Substitutions in a minibinder against shikimate kinase

Target, Flavobacterium psychrophilum shikimate kinase: MKKIVLVGYMASGKTEIGKLLSKKVNLPFLDIDYLIEESLSKTVNEIFEEKGEVFFRKKEHEVFKNKINSKQSFILSLGGGTPCYAENHLFLQKDDVISIYLKGSVATLVDRLKMNKDKRPLLKNLANDELAEFVAKHLFDRNFYYSHCKYTIIIDDKSPFDIVEEIHKILF

Starting binder, 78 residues: MVPFDIMDPSEAANALPMLALFVAIREPTPEEKEFMRAYLRLKRRQLKAFLEEYPDDEFSDLARRDLRIVERLLKKVS

The site included a helical face spanning V44 to H61, a loop from R120 to L126, and a helical stretch from E130 to R142. Target residues appear here with a letter and number, and binder residues by position. All structures and binding effects, however plausible, were computed rather than measured. Each candidate was made from the best design so far, called the parent.

1. The first candidate combined N to F at position 14, F to Y at 22 and L to E at 62. The asparagine had hydrogen-bonded to R57 and R142, the phenylalanine had touched L122 and L126, and the leucine had met V54, R57 and Y85. The predicted effect was to reduce binding, so the parent stayed. Position 22 kept its partners, but 14 traded hydrogen bonds for packing and 62 traded packing for an R57 salt bridge. Either exchange could have been costly.

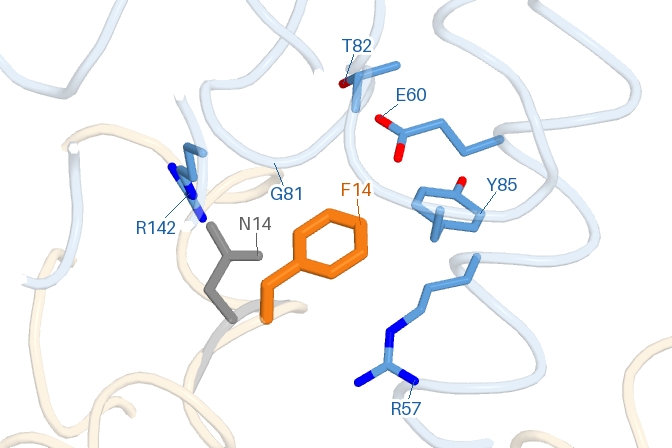
N to F at position 14 near R57, Y85 and R142, with the old side chain gray, the new orange and target residues blue. Each close-up shows one of several predicted models, with close polar atoms joined by dashes; the discussion ignores those that don't recur across predictions.

2. D to K at position 5 changed a loop residue that had grazed P121. The modelled interface was about as strong, and the parent remained. The lysine only brushed E49, suggesting that charge mattered little here.

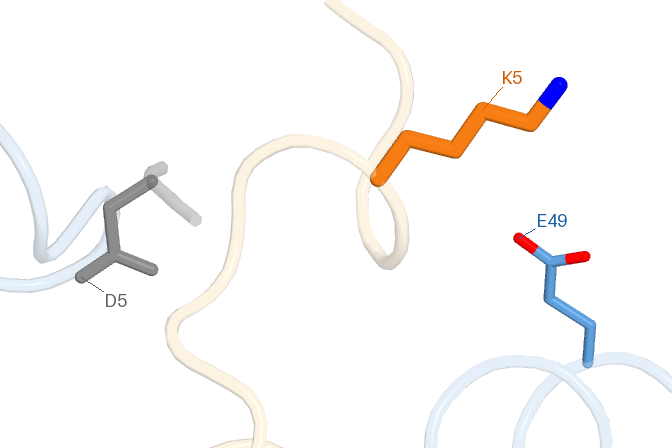
D to K at position 5 near E49, with the old binder overlaid on the new pose.

3. P to G at position 9 and E to D at 11 altered helix 1, where proline had touched D33 and V44, and glutamate M10. The pair roughly matched the parent in prediction and was dropped. The glycine backbone hydrogen-bonded to D33 and the aspartate formed a salt bridge with R142, gains perhaps offset by lost proline packing.

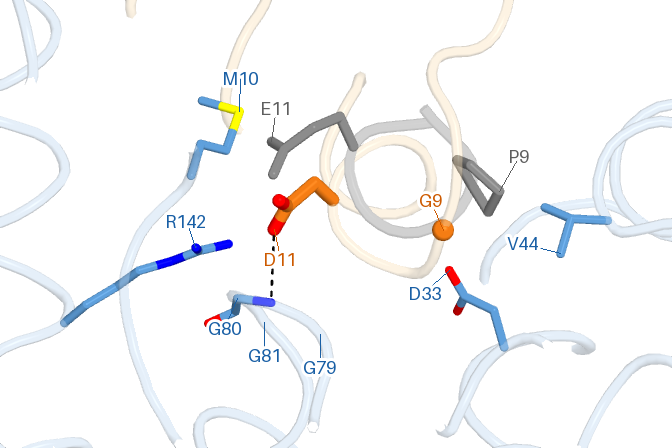
P to G at position 9 and E to D at 11, near M10, D33 and R142.

4. D to K at position 5, beside P121, was combined with L to H at 21, where leucine in helix 1 had rested against F134, K137 and H138. Predicted affinity rose, and this became the parent. The pose shifted, with histidine touching E133 and F134 and hydrogen-bonding to the E130 backbone. Since the lysine alone had been neutral, the likely contributor was histidine, whose ring can both pack and hydrogen-bond.

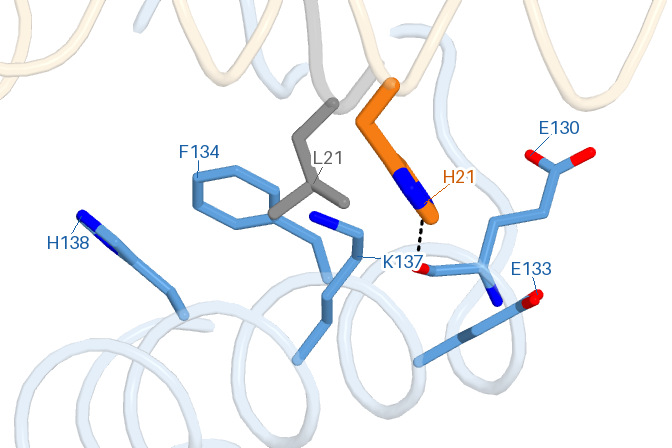
L to H at position 21, near E130, E133 and F134.

5. M to L at position 18 accompanied F to Y at 35. The methionine had contacted L122, L123 and F134, and the phenylalanine P121 and L122. Together they did essentially nothing to computed binding and were not kept. Leucine reached the same partners and tyrosine retained L122, probably preserving enough hydrophobic contact.

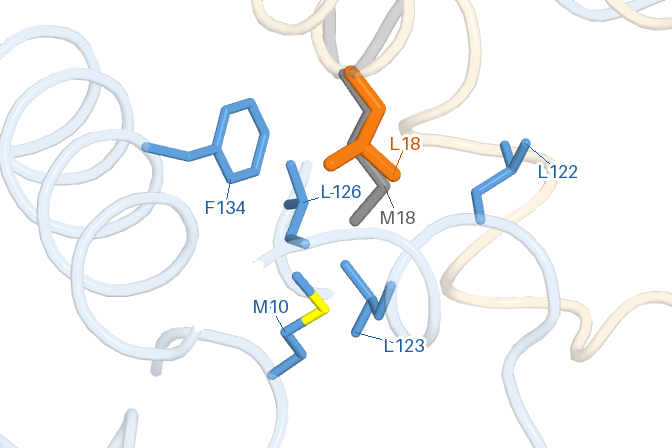
M to L at position 18, near L122, L123 and F134.

6. This candidate carried D to S at position 8, P to M at 17 and D to Y at 57. The two loop aspartates had formed salt bridges with R120 and K58 respectively, while proline had skimmed F134. The modelled interface weakened greatly, and the parent stood. Both bridges vanished, although tyrosine still touched K58, and methionine added little contact. Lost charge pairing was a plausible cause, but no substitution was isolated.

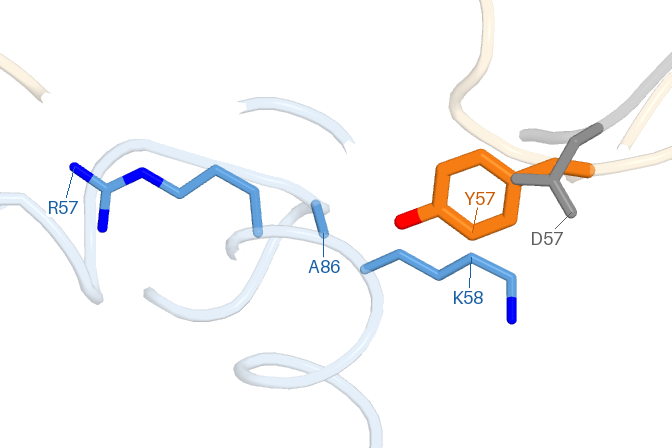
D to Y at position 57, near R57, K58 and A86.

7. H to I at position 21 replaced the partner of the E130 backbone, and D to I at 66 removed a helix 3 negative charge near E53. The set underperformed the parent in prediction and was discarded. Position 21 now lay against F134, K137 and H138 without its hydrogen bond, while 66 scarcely reached the target. This fitted a preference for histidine over aliphatic residues at 21, though 66 may have contributed.

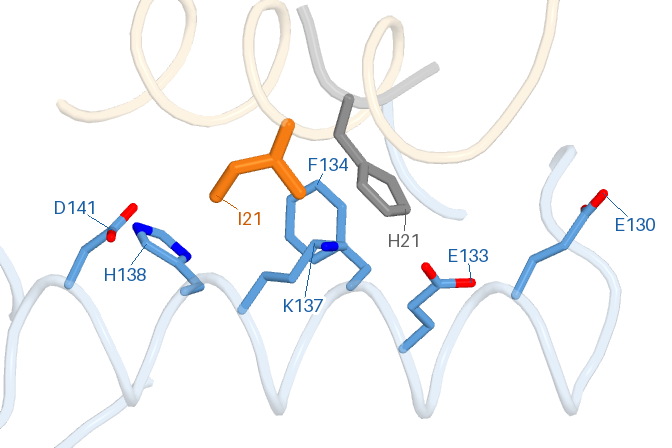
H to I at position 21, near E130, F134 and H138.

8. S to E at position 10 changed a helix 1 residue resting on M10. Expected affinity rose slightly, making this the parent. Glutamate kept that contact, and position 14 also reached M10. Attraction to nearby R120 may have helped, although no salt bridge appeared in this candidate.

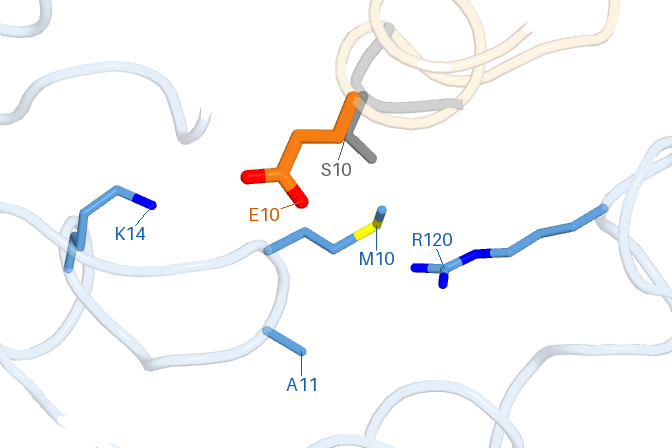
S to E at position 10, near M10, K14 and R120.

9. V to N at position 2, F to Y at 4 and L to V at 19 came together. The valine had lacked a stable partner, the phenylalanine had contacted N45, F48 and E49, and the leucine L122. The effect on predicted binding was an improvement, and all three were carried forward. Those contacts persisted, while asparagine hydrogen-bonded to E49, tyrosine did so to E53, and position 10 formed a salt bridge with R120. Adding polar contacts while retaining packing probably helped, though credit could not be divided.

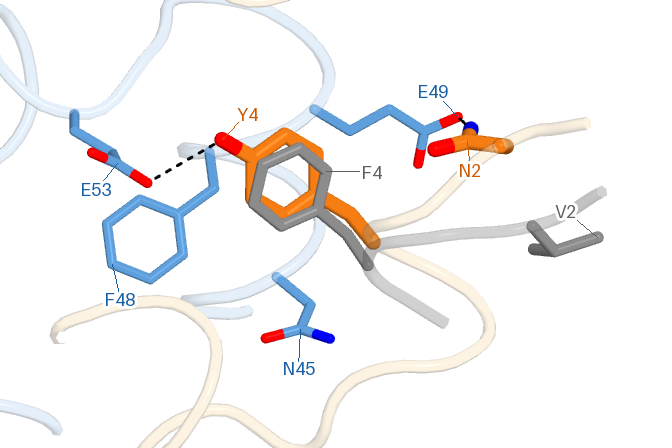
V to N at position 2 and F to Y at 4, near F48, E49 and E53.

10. A to F at position 13 was paired with Q to F at 46. Alanine had touched F48, and glutamine had hydrogen-bonded to the F48 and E49 backbones. Modelled interface strength held level, leaving the parent in place. The ring at 13 also reached D33, V44, F56 and R57, while that at 46 lay along E49 to G52 without hydrogen bonds. Gains and losses may have cancelled.

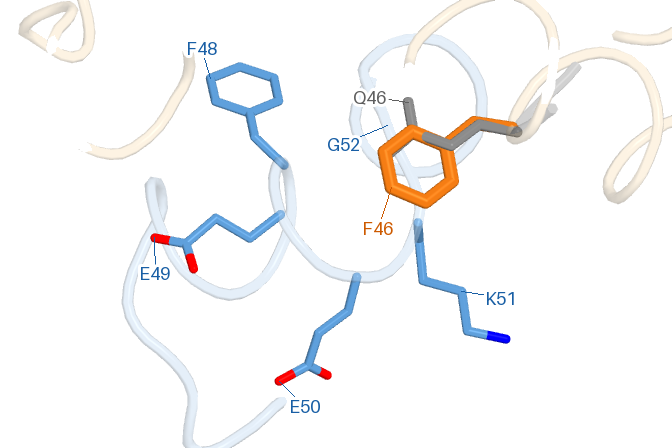
Q to F at position 46, beside F48 through G52.

11. K to Y at position 43 replaced a helix 2 lysine salt-bridged to E53. The candidate about equalled the parent in prediction and was not retained. Tyrosine leaned against E53, perhaps compensating for the missing bridge.

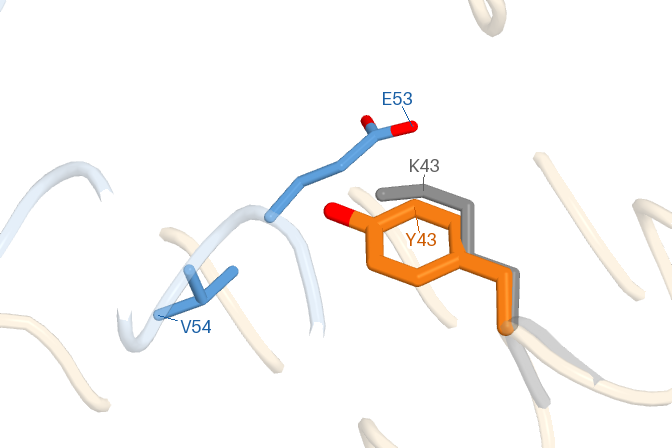
K to Y at position 43, near E53 and V54.

12. E to T at position 10, E to F at 11 and I to V at 25 altered helix 1. The old contacts had included, respectively, the R120 salt bridge, a hydrogen bond to the L122 backbone, and packing against E130. Predicted affinity fell slightly, so the parent stayed. All three interactions disappeared, though phenylalanine lying along R120 to L122 may have softened the loss.

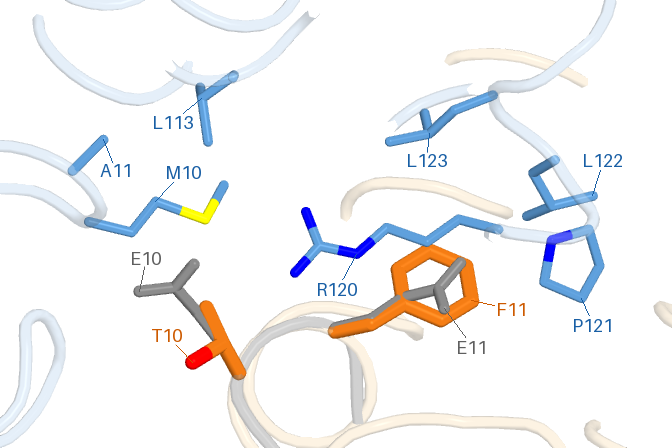
E to T at position 10 and E to F at 11, near M10, R120 and L122.

13. M to L at position 18 was tried with F to L at 59. Methionine had touched M10, L122, L123 and F134, and phenylalanine R57, K58, H61 and A86. Computed binding was essentially unaffected, and neither was adopted. The leucines gave up M10 and H61 but kept their other partners, suggesting tolerance for different hydrophobic shapes.

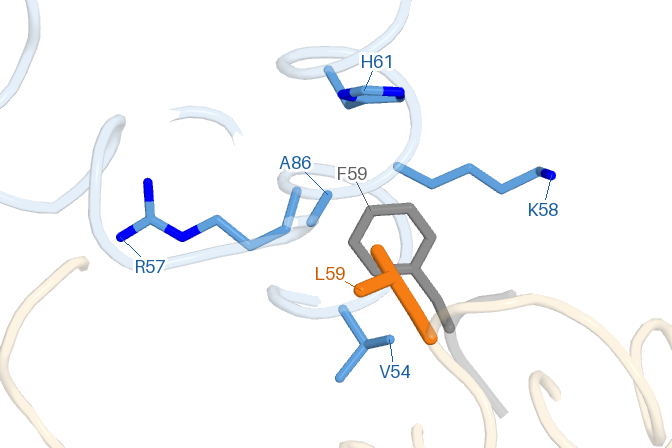
F to L at position 59, near R57, K58, H61 and A86.

14. P to D at position 17 joined E to N at 58. Proline had rested on F134, while glutamate had grazed H61 and A86. The modelled interface was about as strong, and the parent remained. Aspartate hydrogen-bonded to H138 and asparagine found no lasting partner. Position 21 lost its bond to E130, possibly offsetting the gain.

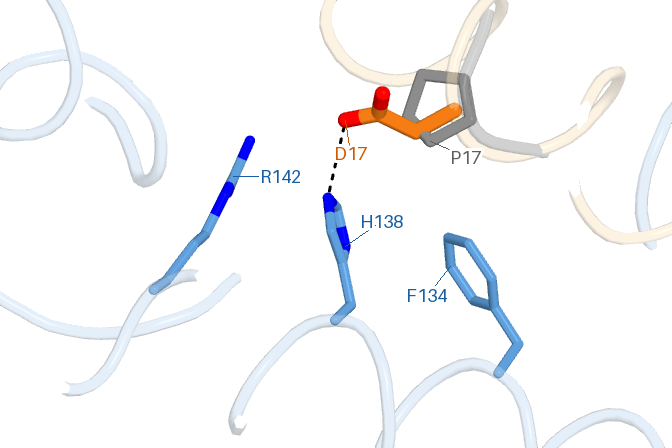
P to D at position 17, near F134, H138 and R142.

Candidate 9 was the best overall, and was predicted to bind far better than the start. It carried N at position 2, Y at 4, K at 5, E at 10, V at 19 and H at 21, and its interface was modelled with confidence.

Final binder: MNPYKIMDPEEAANALPMVAHFVAIREPTPEEKEFMRAYLRLKRRQLKAFLEEYPDDEFSDLARRDLRIVERLLKKVS

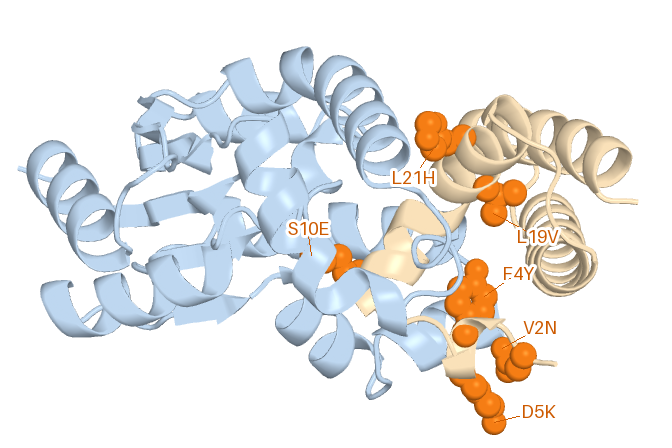
The final complex, with the target pale blue, the binder pale orange and side chains differing from the start as orange spheres.

The predictions favored hydrophobic packing bordered by well-matched polar groups. Nonpolar side chains at positions 18, 19 and 35 covered L122, and those at 47, 50 and 62 covered V54. The best-supported polar choices were histidine at 21, against E130 and F134, and more modestly glutamate at 10. Grouped substitutions also pointed to hydrogen-bond donors at 2 and 4 facing E49 and E53, asparagine at 14 facing R142, and acids at 8 and 57 facing R120 and K58. Positions 5, 18, 43 and 59 tolerated the replacements tried. The predictions argued against combinations that removed those acids, made 14 or 21 purely hydrophobic, or put a charge at 62.